The target is a bacterial single-stranded DNA-binding protein, which coats and protects exposed DNA strands. The binding site lies mostly across its beta strands and takes in a nearby loop, mixing aromatic and aliphatic side chains with several positively charged ones.

Target sequence: MAINRVTIMGNLTRDAELRKKGDATSVLTFGLAINEKKKDSETGEYVDAPVFVDCALFGARAEALAPYLTKGKKVSVDGRLRYHSWMKNDEKRHALSVLVTDIEFADSKGAGKDTVSAQGQSTEPETYDADIPF

The starting design is a helical minibinder of 79 residues: SMLRRIAEDFLYILYKFDDPDDAVSAVRTYVEEVYSVRALRMLLRIVEAFYLDEEDPKGKRAFREMRRIILRRIRKLQQ

The predicted pose of the binder on its target:
């Protein structure tokens, strides 16, 4: 209960999608492919076995980063796991997602690399003007 | 903070589901995890904002049901 932390790195599987309804806090959703290898029992060779993770980022950082979080970008994400369950057609459905607290670009290129960090904008907790507490 | 975390959890549910019935079902499950009346009142404000902005009748009905779910939870906790 006290500790719920996830640190992962991967490539976006699609362009991130920014959603905003009225004056509510914006949410930026995206998927990550975490590059893992698995030994093929037949050949003994290592093959790609990616892990796919759904992520969401909130607020001013989500709005600022949306133009830069495009398919294929490599990012590191620090966040927390969030479990959801619901009923559909009498079947229980569930999913795990990562709700992002910190995100950094992890691309290898230097010049022209995105130096804009989500952390640089997260120090202004009073930027949310709605009656929502955050 | 706890309130920020709860708000983010809830907002993600509202944005995640294309089918309003799935969203209502997820809200019903999630609200049972919330024990703070202050947090639940915050969630009511979020639902009201979504309701006022929503134009689709099915979506409006879903937000009304979410309000009922949250109010029922508040009453249960205050007994």
């Amino acid at each position: 209960m006290a500790i719920n932390r996830v640190t992962i790195m991967g490539n976006l599987t699609r362009d991130a999608e920014l959603r905003k309804k009225g004056d509510a806090t914006s949410v930026l959703t995206f998927g990550l492919a975490i590059n893992e290898k698995k030994k093929d029992s037949e050949t003994g060779e290592y093959v790609d076995a990616p892990v796919f993770v759904d992520c969401a980022l909130f607020g001013a950082r989500a709005e600022a980063l949306a133009p830069y979080l495009t398919k294929g970008k490599k990012v590191s994400v620090d966040g927390r796991l969030r479990y959801h369950s619901w009923m559909k057609n009498d079947e229980k459905r569930h999913a795990l997602s990562v709700l992002v607290t910190d995100i950094e670009f992890a691309d290898s290129k230097g010049a022209g690399k995105d130096t804009v960090s989500a952390q640089g904008q997260s120090t202004e907790p009073e930027t949310y003007d709605a009656d929502i507490p955050f | 903070s706890m309130l920020r975390r709860i708000a983010e959890d809830f907002l993600y549910i509202l944005y995640k589901f294309d089918d309003p019935d799935d969203a209502v079902s997820a809200v019903r499950t999630y609200v049972e995890e919330v024990y703070s009346v202050r947090a639940l009142r915050m969630l009511l404000r979020i639902v009201e904002a979504f309701y006022l902005d929503e134009e689709d009748p099915k979506g409006k009905r879903a937000f009304r049901e979410m309000r009922r779910i949250i109010l029922r939870r508040i009453r249960k906790l205050q007994q």

All structures here are computed, and every effect on binding is an estimate that no experiment has checked.

## Candidate 1

What do E8Q and Y15A do together? In the binder's first helix, E8 touches target F58 and forms a salt bridge with R80, while Y15 lies against target R19, K20, K21 and V27 and hydrogen-bonds to the nearby backbone.

The prediction is about the same, and the start remains the best design so far. Q8 keeps only target F58, and A15 only V27. The contacts do not explain why shedding so much costs so little.

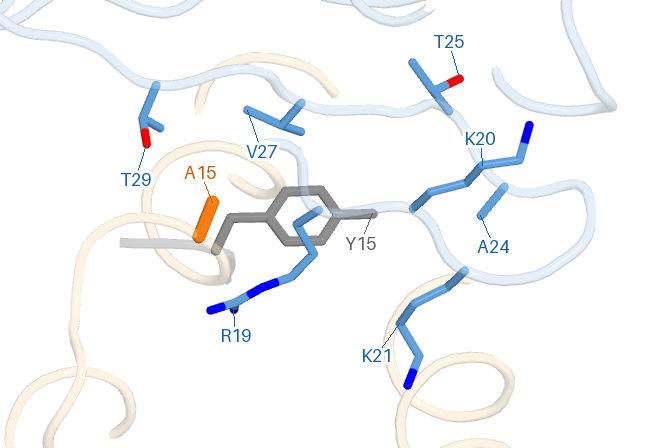
Y15A is shown near target R19, K20, K21 and V27, with the old side chain gray, the new one orange and target residues blue. In every panel, a dashed line is a polar contact in that particular model; the description keeps to bonds found in a majority of the models.

## Candidate 2

How does the first helix respond to L3F with Y12R? Binder L3 has no lasting target contact, whereas Y12 rests on target A56, H84, S97 and L99 and hydrogen-bonds to S97.

The predicted loss is large, and the binder can no longer be placed reliably. A charged arginine probably suits this partly hydrophobic patch poorly, although L3F may contribute.

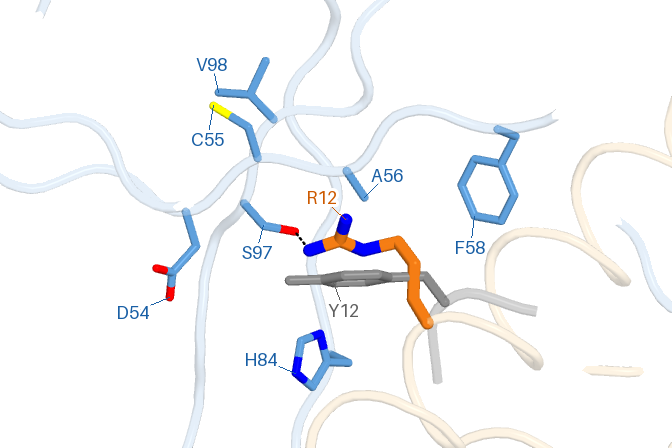
Y12R is shown with target A56, F58, H84 and S97.

## Candidate 3

What follows from T29N, where the binder's second helix only grazes target S85?

The modelled interface improves, and this becomes the best design so far. N29 hydrogen-bonds to both the backbone and the side chain of target S85. Its amide probably reaches polar groups that the shorter threonine cannot.

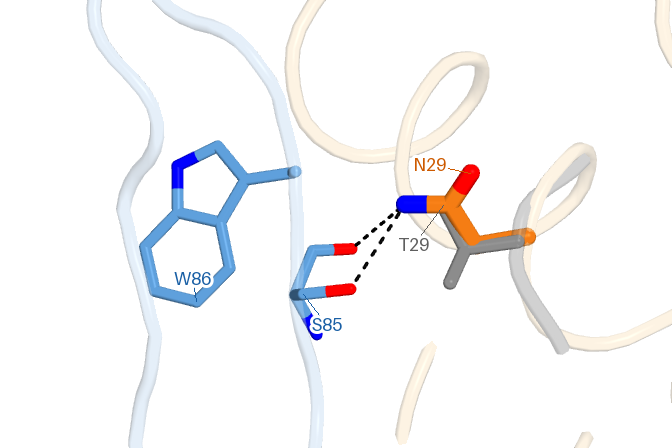
T29N is shown beside target S85 and W86.

## Candidate 4

Binder D18, in the loop after the first helix, brushes target R19. What does D18W do?

It brings a predicted loss. W18 finds no stable partner, and although binder K16 gains a salt bridge with target D54, packing on target K21 and A24 thins. A small acidic residue may suit this loop beside an arginine better than a bulky ring.

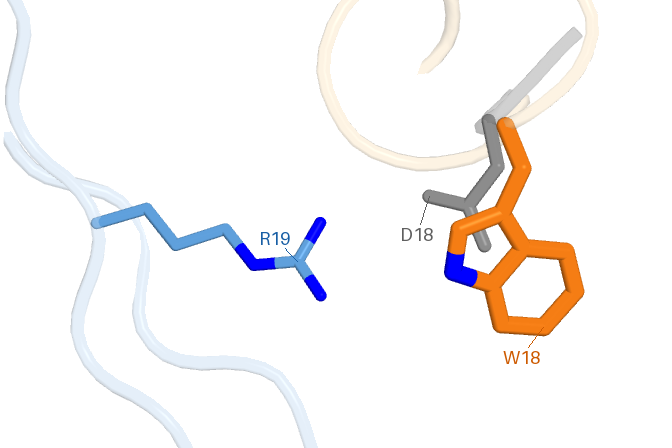
D18W is shown near target R19.

## Candidate 5

Does K16R matter, given that this lysine at the end of the binder's first helix only skims target W86 and A95?

The modelled interface holds level, and the replacement is not kept. R16 packs against target H84 and hydrogen-bonds to it, while binder Y15 loses its packing on target K21. These shifts may offset each other.

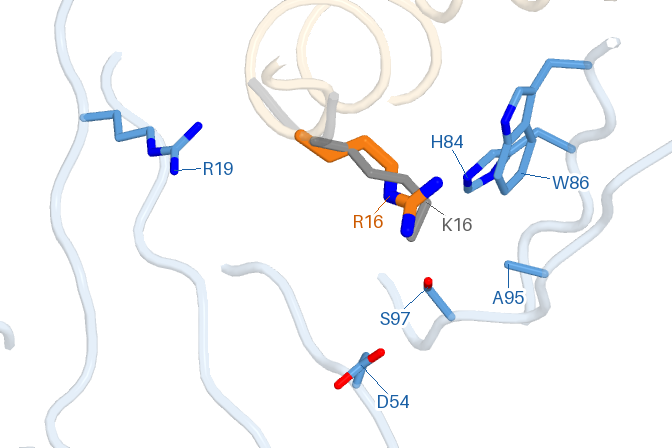
K16R is shown among target H84, W86 and A95.

## Candidate 6

What happens when D18S accompanies Y30L? Binder D18 lightly touches target R19, and Y30, in the second helix, leans on target R82.

The modelled interface deteriorates sharply. Neither new residue holds a target contact, and the salt bridge from binder E33 to target R82 disappears. The tyrosine may help position that arginine, but the two replacements cannot be judged separately.

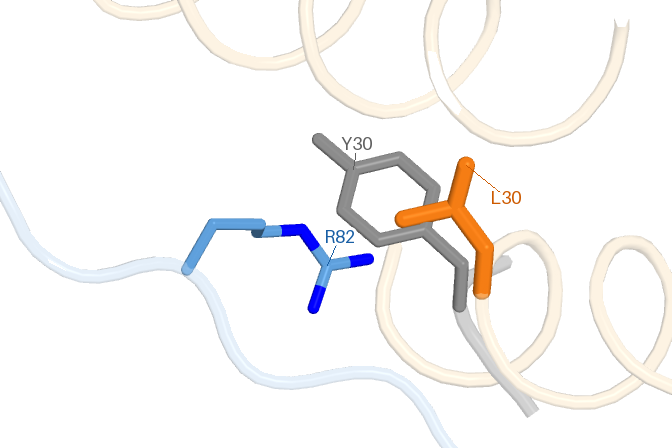
Y30L is shown beside target R82.

## Candidate 7

F17, in the binder's loop, rests against target W86. What comes of adding a hydroxyl through F17Y?

A predicted loss follows, even though Y17 keeps target W86 and adds packing and a hydrogen bond with H84. The contacts leave this unexplained, and they show that an extra hydrogen bond need not help.

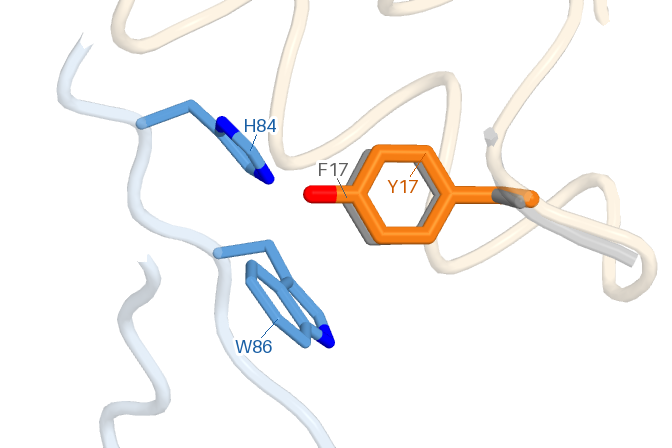
F17Y is shown with target H84 and W86.

## Candidate 8

Binder R5, in the first helix, lies against the similarly charged target R80. How does reversing its charge with R5E fare?

There is no clear predicted change, so R5 stays. E5 forms a salt bridge and a backbone hydrogen bond with target R80, while binder Y30 leaves target R82. The new charge pair may add little in competition with water.

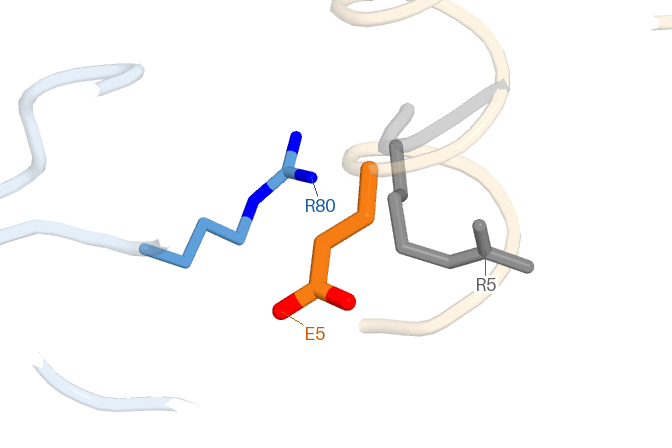
R5E is shown next to target R80.

## Candidate 9

What about D9Q with F50Q? Binder D9, in the first helix, pairs with target R80 and touches R82, while F50, in the third helix, covers target K21 and A24.

Together they give a large predicted loss. Q9 retains only target R82 and Q50 only K21, and binder E8 also loses its salt bridge to target R80. Removing that arginine's acidic partners is a plausible cause, though D9Q is not tested alone.

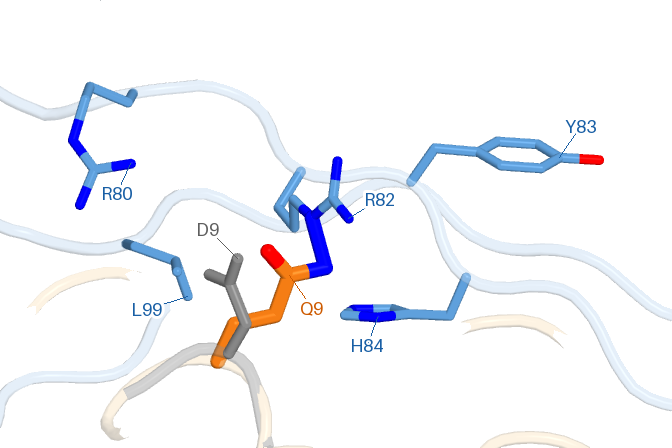
D9Q is shown with target R80, R82 and L99.

## Candidate 10

Binder D22, in the second helix, contacts target W86 and K88 and forms a salt bridge with the latter. What does lengthening it through D22E do?

The result is a predicted gain, and D22E joins T29N in the best design so far. E22 still touches both residues, and binder S25 now packs against target M87, but the salt bridges from binder positions 19 and 22 to target K88 vanish. The benefit may therefore come from a better local fit.

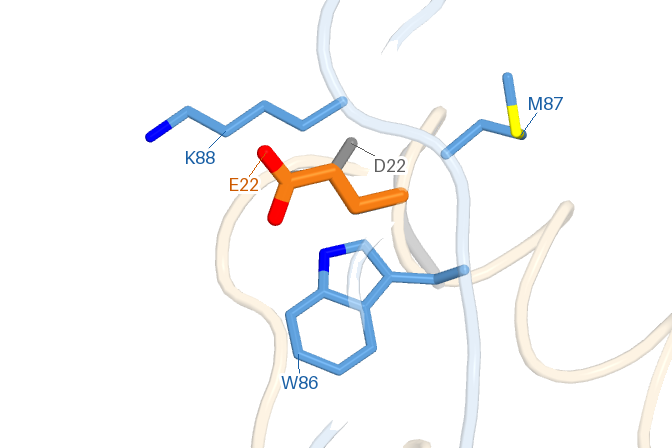
D22E is shown near target W86, M87 and K88, with the old binder laid onto the new pose.

## Candidate 11

How do R5L and K16Y fare in the first helix? Binder R5 now has packing and a backbone hydrogen bond with target R80, and K16 rests on target H84.

The modelled interface deteriorates. L5 keeps the packing without the hydrogen bond, and Y16 moves to target W86. Binder Y30 and E33 also let go of target R82, so the cost may be spread across the interface, with neither replacement clearly responsible.

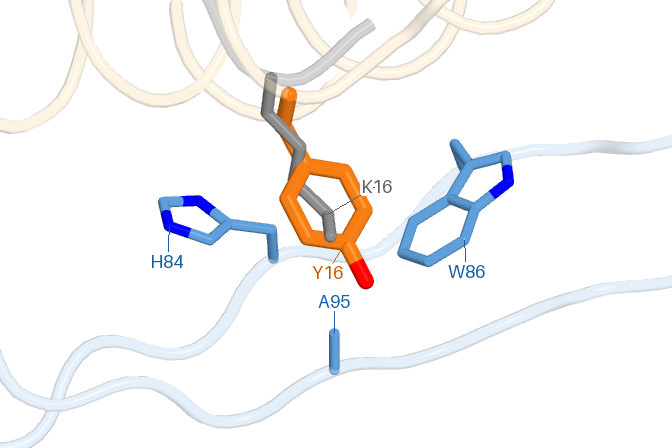
K16Y is shown with target H84, W86 and A95.

## Candidate 12

What does Y12N do by itself, where the binder's ring spans target A56, H84, S97 and L99?

It produces a predicted loss. N12 hydrogen-bonds to target H84 and touches L99, but gives up A56 and S97. A small amide apparently cannot replace the broad cover that tyrosine gives these strands.

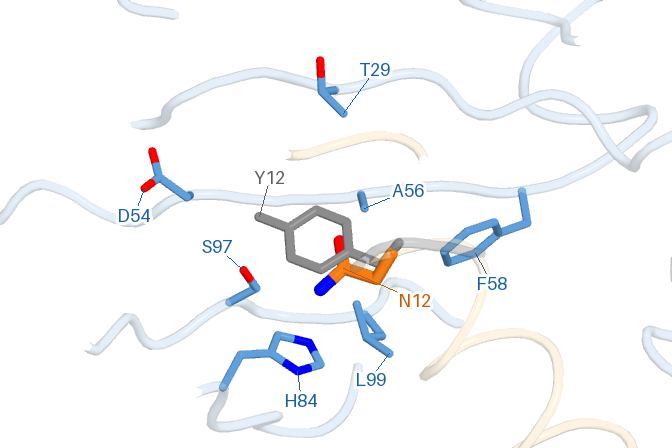
Y12N is shown against target A56, H84, S97 and L99.

## Candidate 13

What results from E33F with D53E? Binder E33, in the second helix, pairs with target R82. In the third helix, D53 touches target K21 and G22, with a salt bridge to the first and a hydrogen bond to the backbone of the second.

The pair brings a predicted loss. F33 has no steady partner, and E53 keeps the packing without either polar link. Losing the charge pair with target R82 may matter, but its share is uncertain.

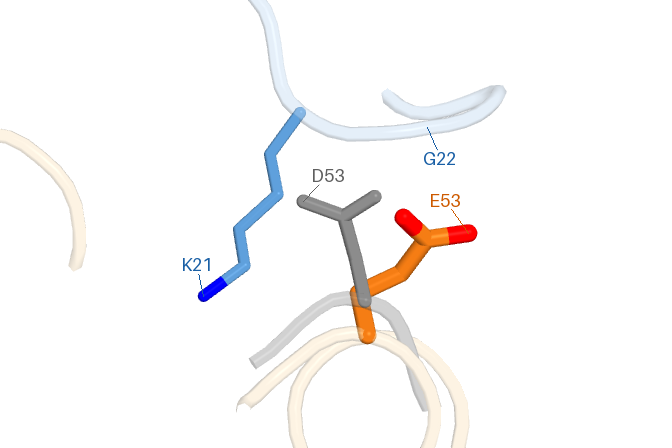
D53E is shown beside target K21 and G22.

## Candidate 14

Binder Y15 lies along target R19, K20 and V27 and hydrogen-bonds to the backbone of K21 and T25. What is the effect of Y15R?

The modelled interface deteriorates greatly. R15 gains a salt bridge with target E17, but loses the hydrogen bonds and sits close to the positive target R19. Since alanine here is tolerated alongside E8Q, charge repulsion is a likelier reason than loss of the ring alone.

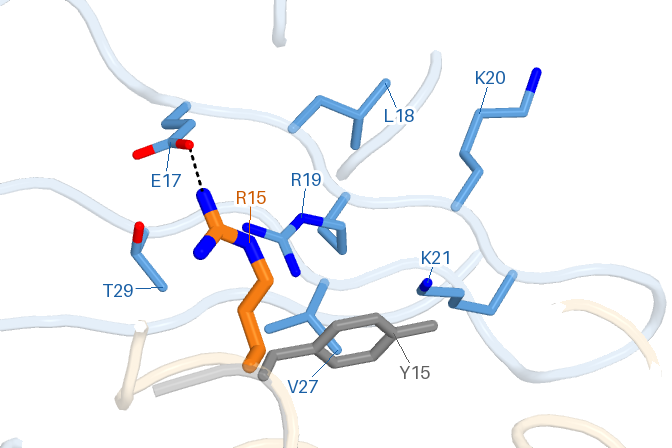
Y15R is shown among target E17, R19, K21 and V27.

## Candidate 15

Binder F17 now touches both target H84 and W86. How does F17M compare?

A loss is predicted. M17 keeps target W86 but not H84, although binder E22 gains a hydrogen bond to W86. A flexible chain may fit these two target rings less well than a flat side chain of suitable size.

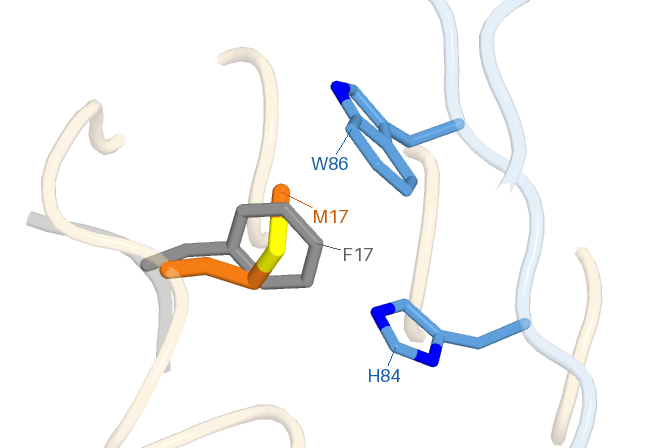
F17M is shown near target H84 and W86.

## Candidate 16

What does F50T change, where the binder's third helix meets target K21 and A24?

The prediction hardly moves, and F50 stays. T50 touches only target K21, and binder D53 loses its salt bridge there, while binder L11 and Y12 gain contact with target F58. The ring at position 50 seems dispensable, perhaps because packing elsewhere compensates.

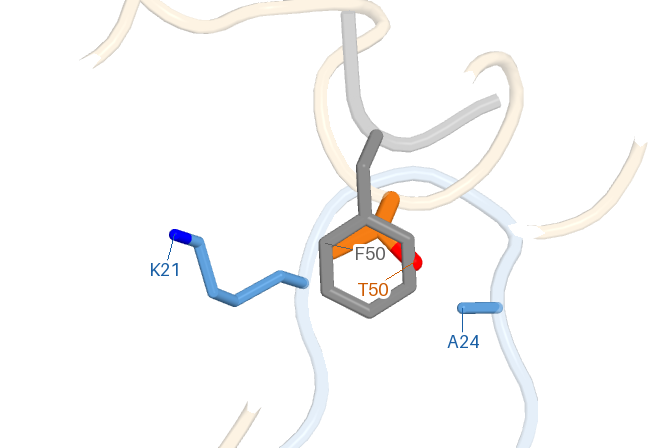
F50T is shown with target K21 and A24.

## Candidate 17

What happens with F17H and D53A together? Binder F17 sits against target H84 and W86, and D53 has its packing and polar links with target K21 and G22.

The modelled interface improves, and both replacements enter the best design so far. H17 hydrogen-bonds to target H84 and keeps W86, while A53 simply touches K21. Binder Y12, I13 and Y15 gain packing on target F58, H84 and K21, respectively. The compact histidine may let the first helix settle better than tyrosine does, but either replacement could supply the gain.

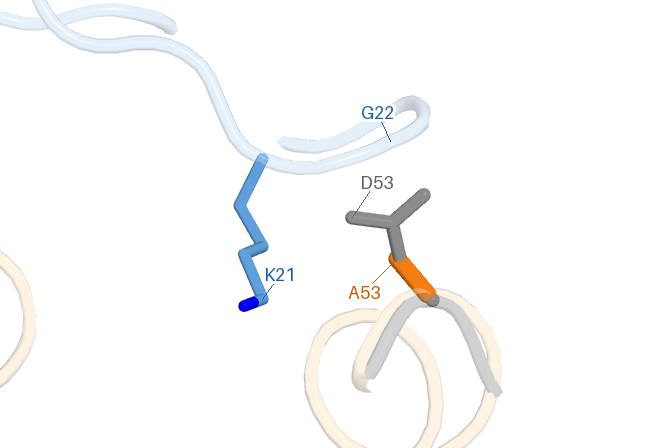
D53A is shown next to target K21 and G22.

## Candidate 18

Binder I13, in the first helix, now packs against target H84. What does trimming it with I13A do?

The outcome is a predicted loss. A13 no longer reaches the target, binder Y12 loses target F58, and binder Y15 loses packing on target K21 and T25. Isoleucine probably helps seat the helix as well as making its own contact.

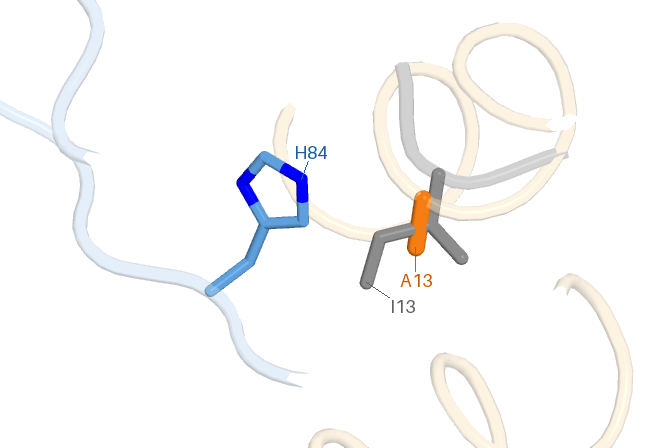
I13A is shown beside target H84.

## The overall best design

Candidate 17 ranks highest, carrying F17H, D22E, T29N and D53A. It shows a large predicted gain over the start, and its interface is modelled with confidence.

Its sequence is: SMLRRIAEDFLYILYKHDDPDEAVSAVRNYVEEVYSVRALRMLLRIVEAFYLAEEDPKGKRAFREMRRIILRRIRKLQQ

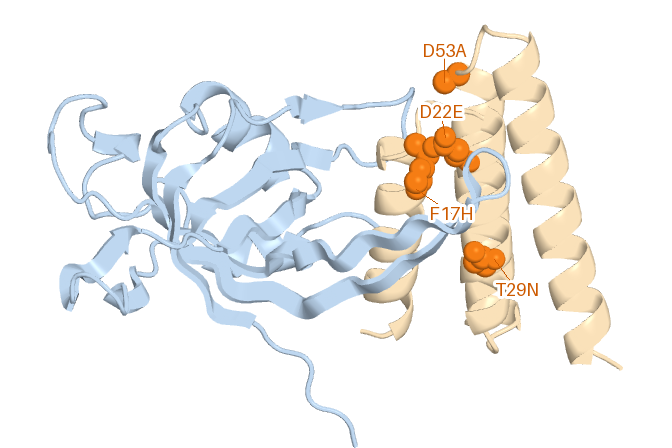
The whole final complex is shown with the target pale blue, the binder pale orange and side chains that differ from the start as orange spheres.

## What does this target want from a binder?

The predictions favor a first helix that lays large side chains across the target's strands: tyrosine at binder position 12 over target A56, F58, S97 and L99, and isoleucine at 13 against target H84. Binder Y15 makes extensive contacts around target R19 and K21, although alanine is tolerated there in one pairing. Facing target R80 and R82, the predictions favor keeping binder D9, Y30 and E33, on evidence from paired replacements only.

Along target H84 to K88, the favored binder residues are asparagine at 29 for hydrogen bonds, glutamate at 22 for packing, and a compact ring at 17, best as histidine together with alanine at 53. Binder positions 5, 16 and 50 each accept a single replacement with little predicted effect.

The predictions argue against arginine at binder position 15, a small amide and probably arginine at 12, alanine at 13, tyrosine or methionine at 17, and tryptophan in place of the aspartate at 18. Overall, they appear to reward close fit more consistently than added salt bridges.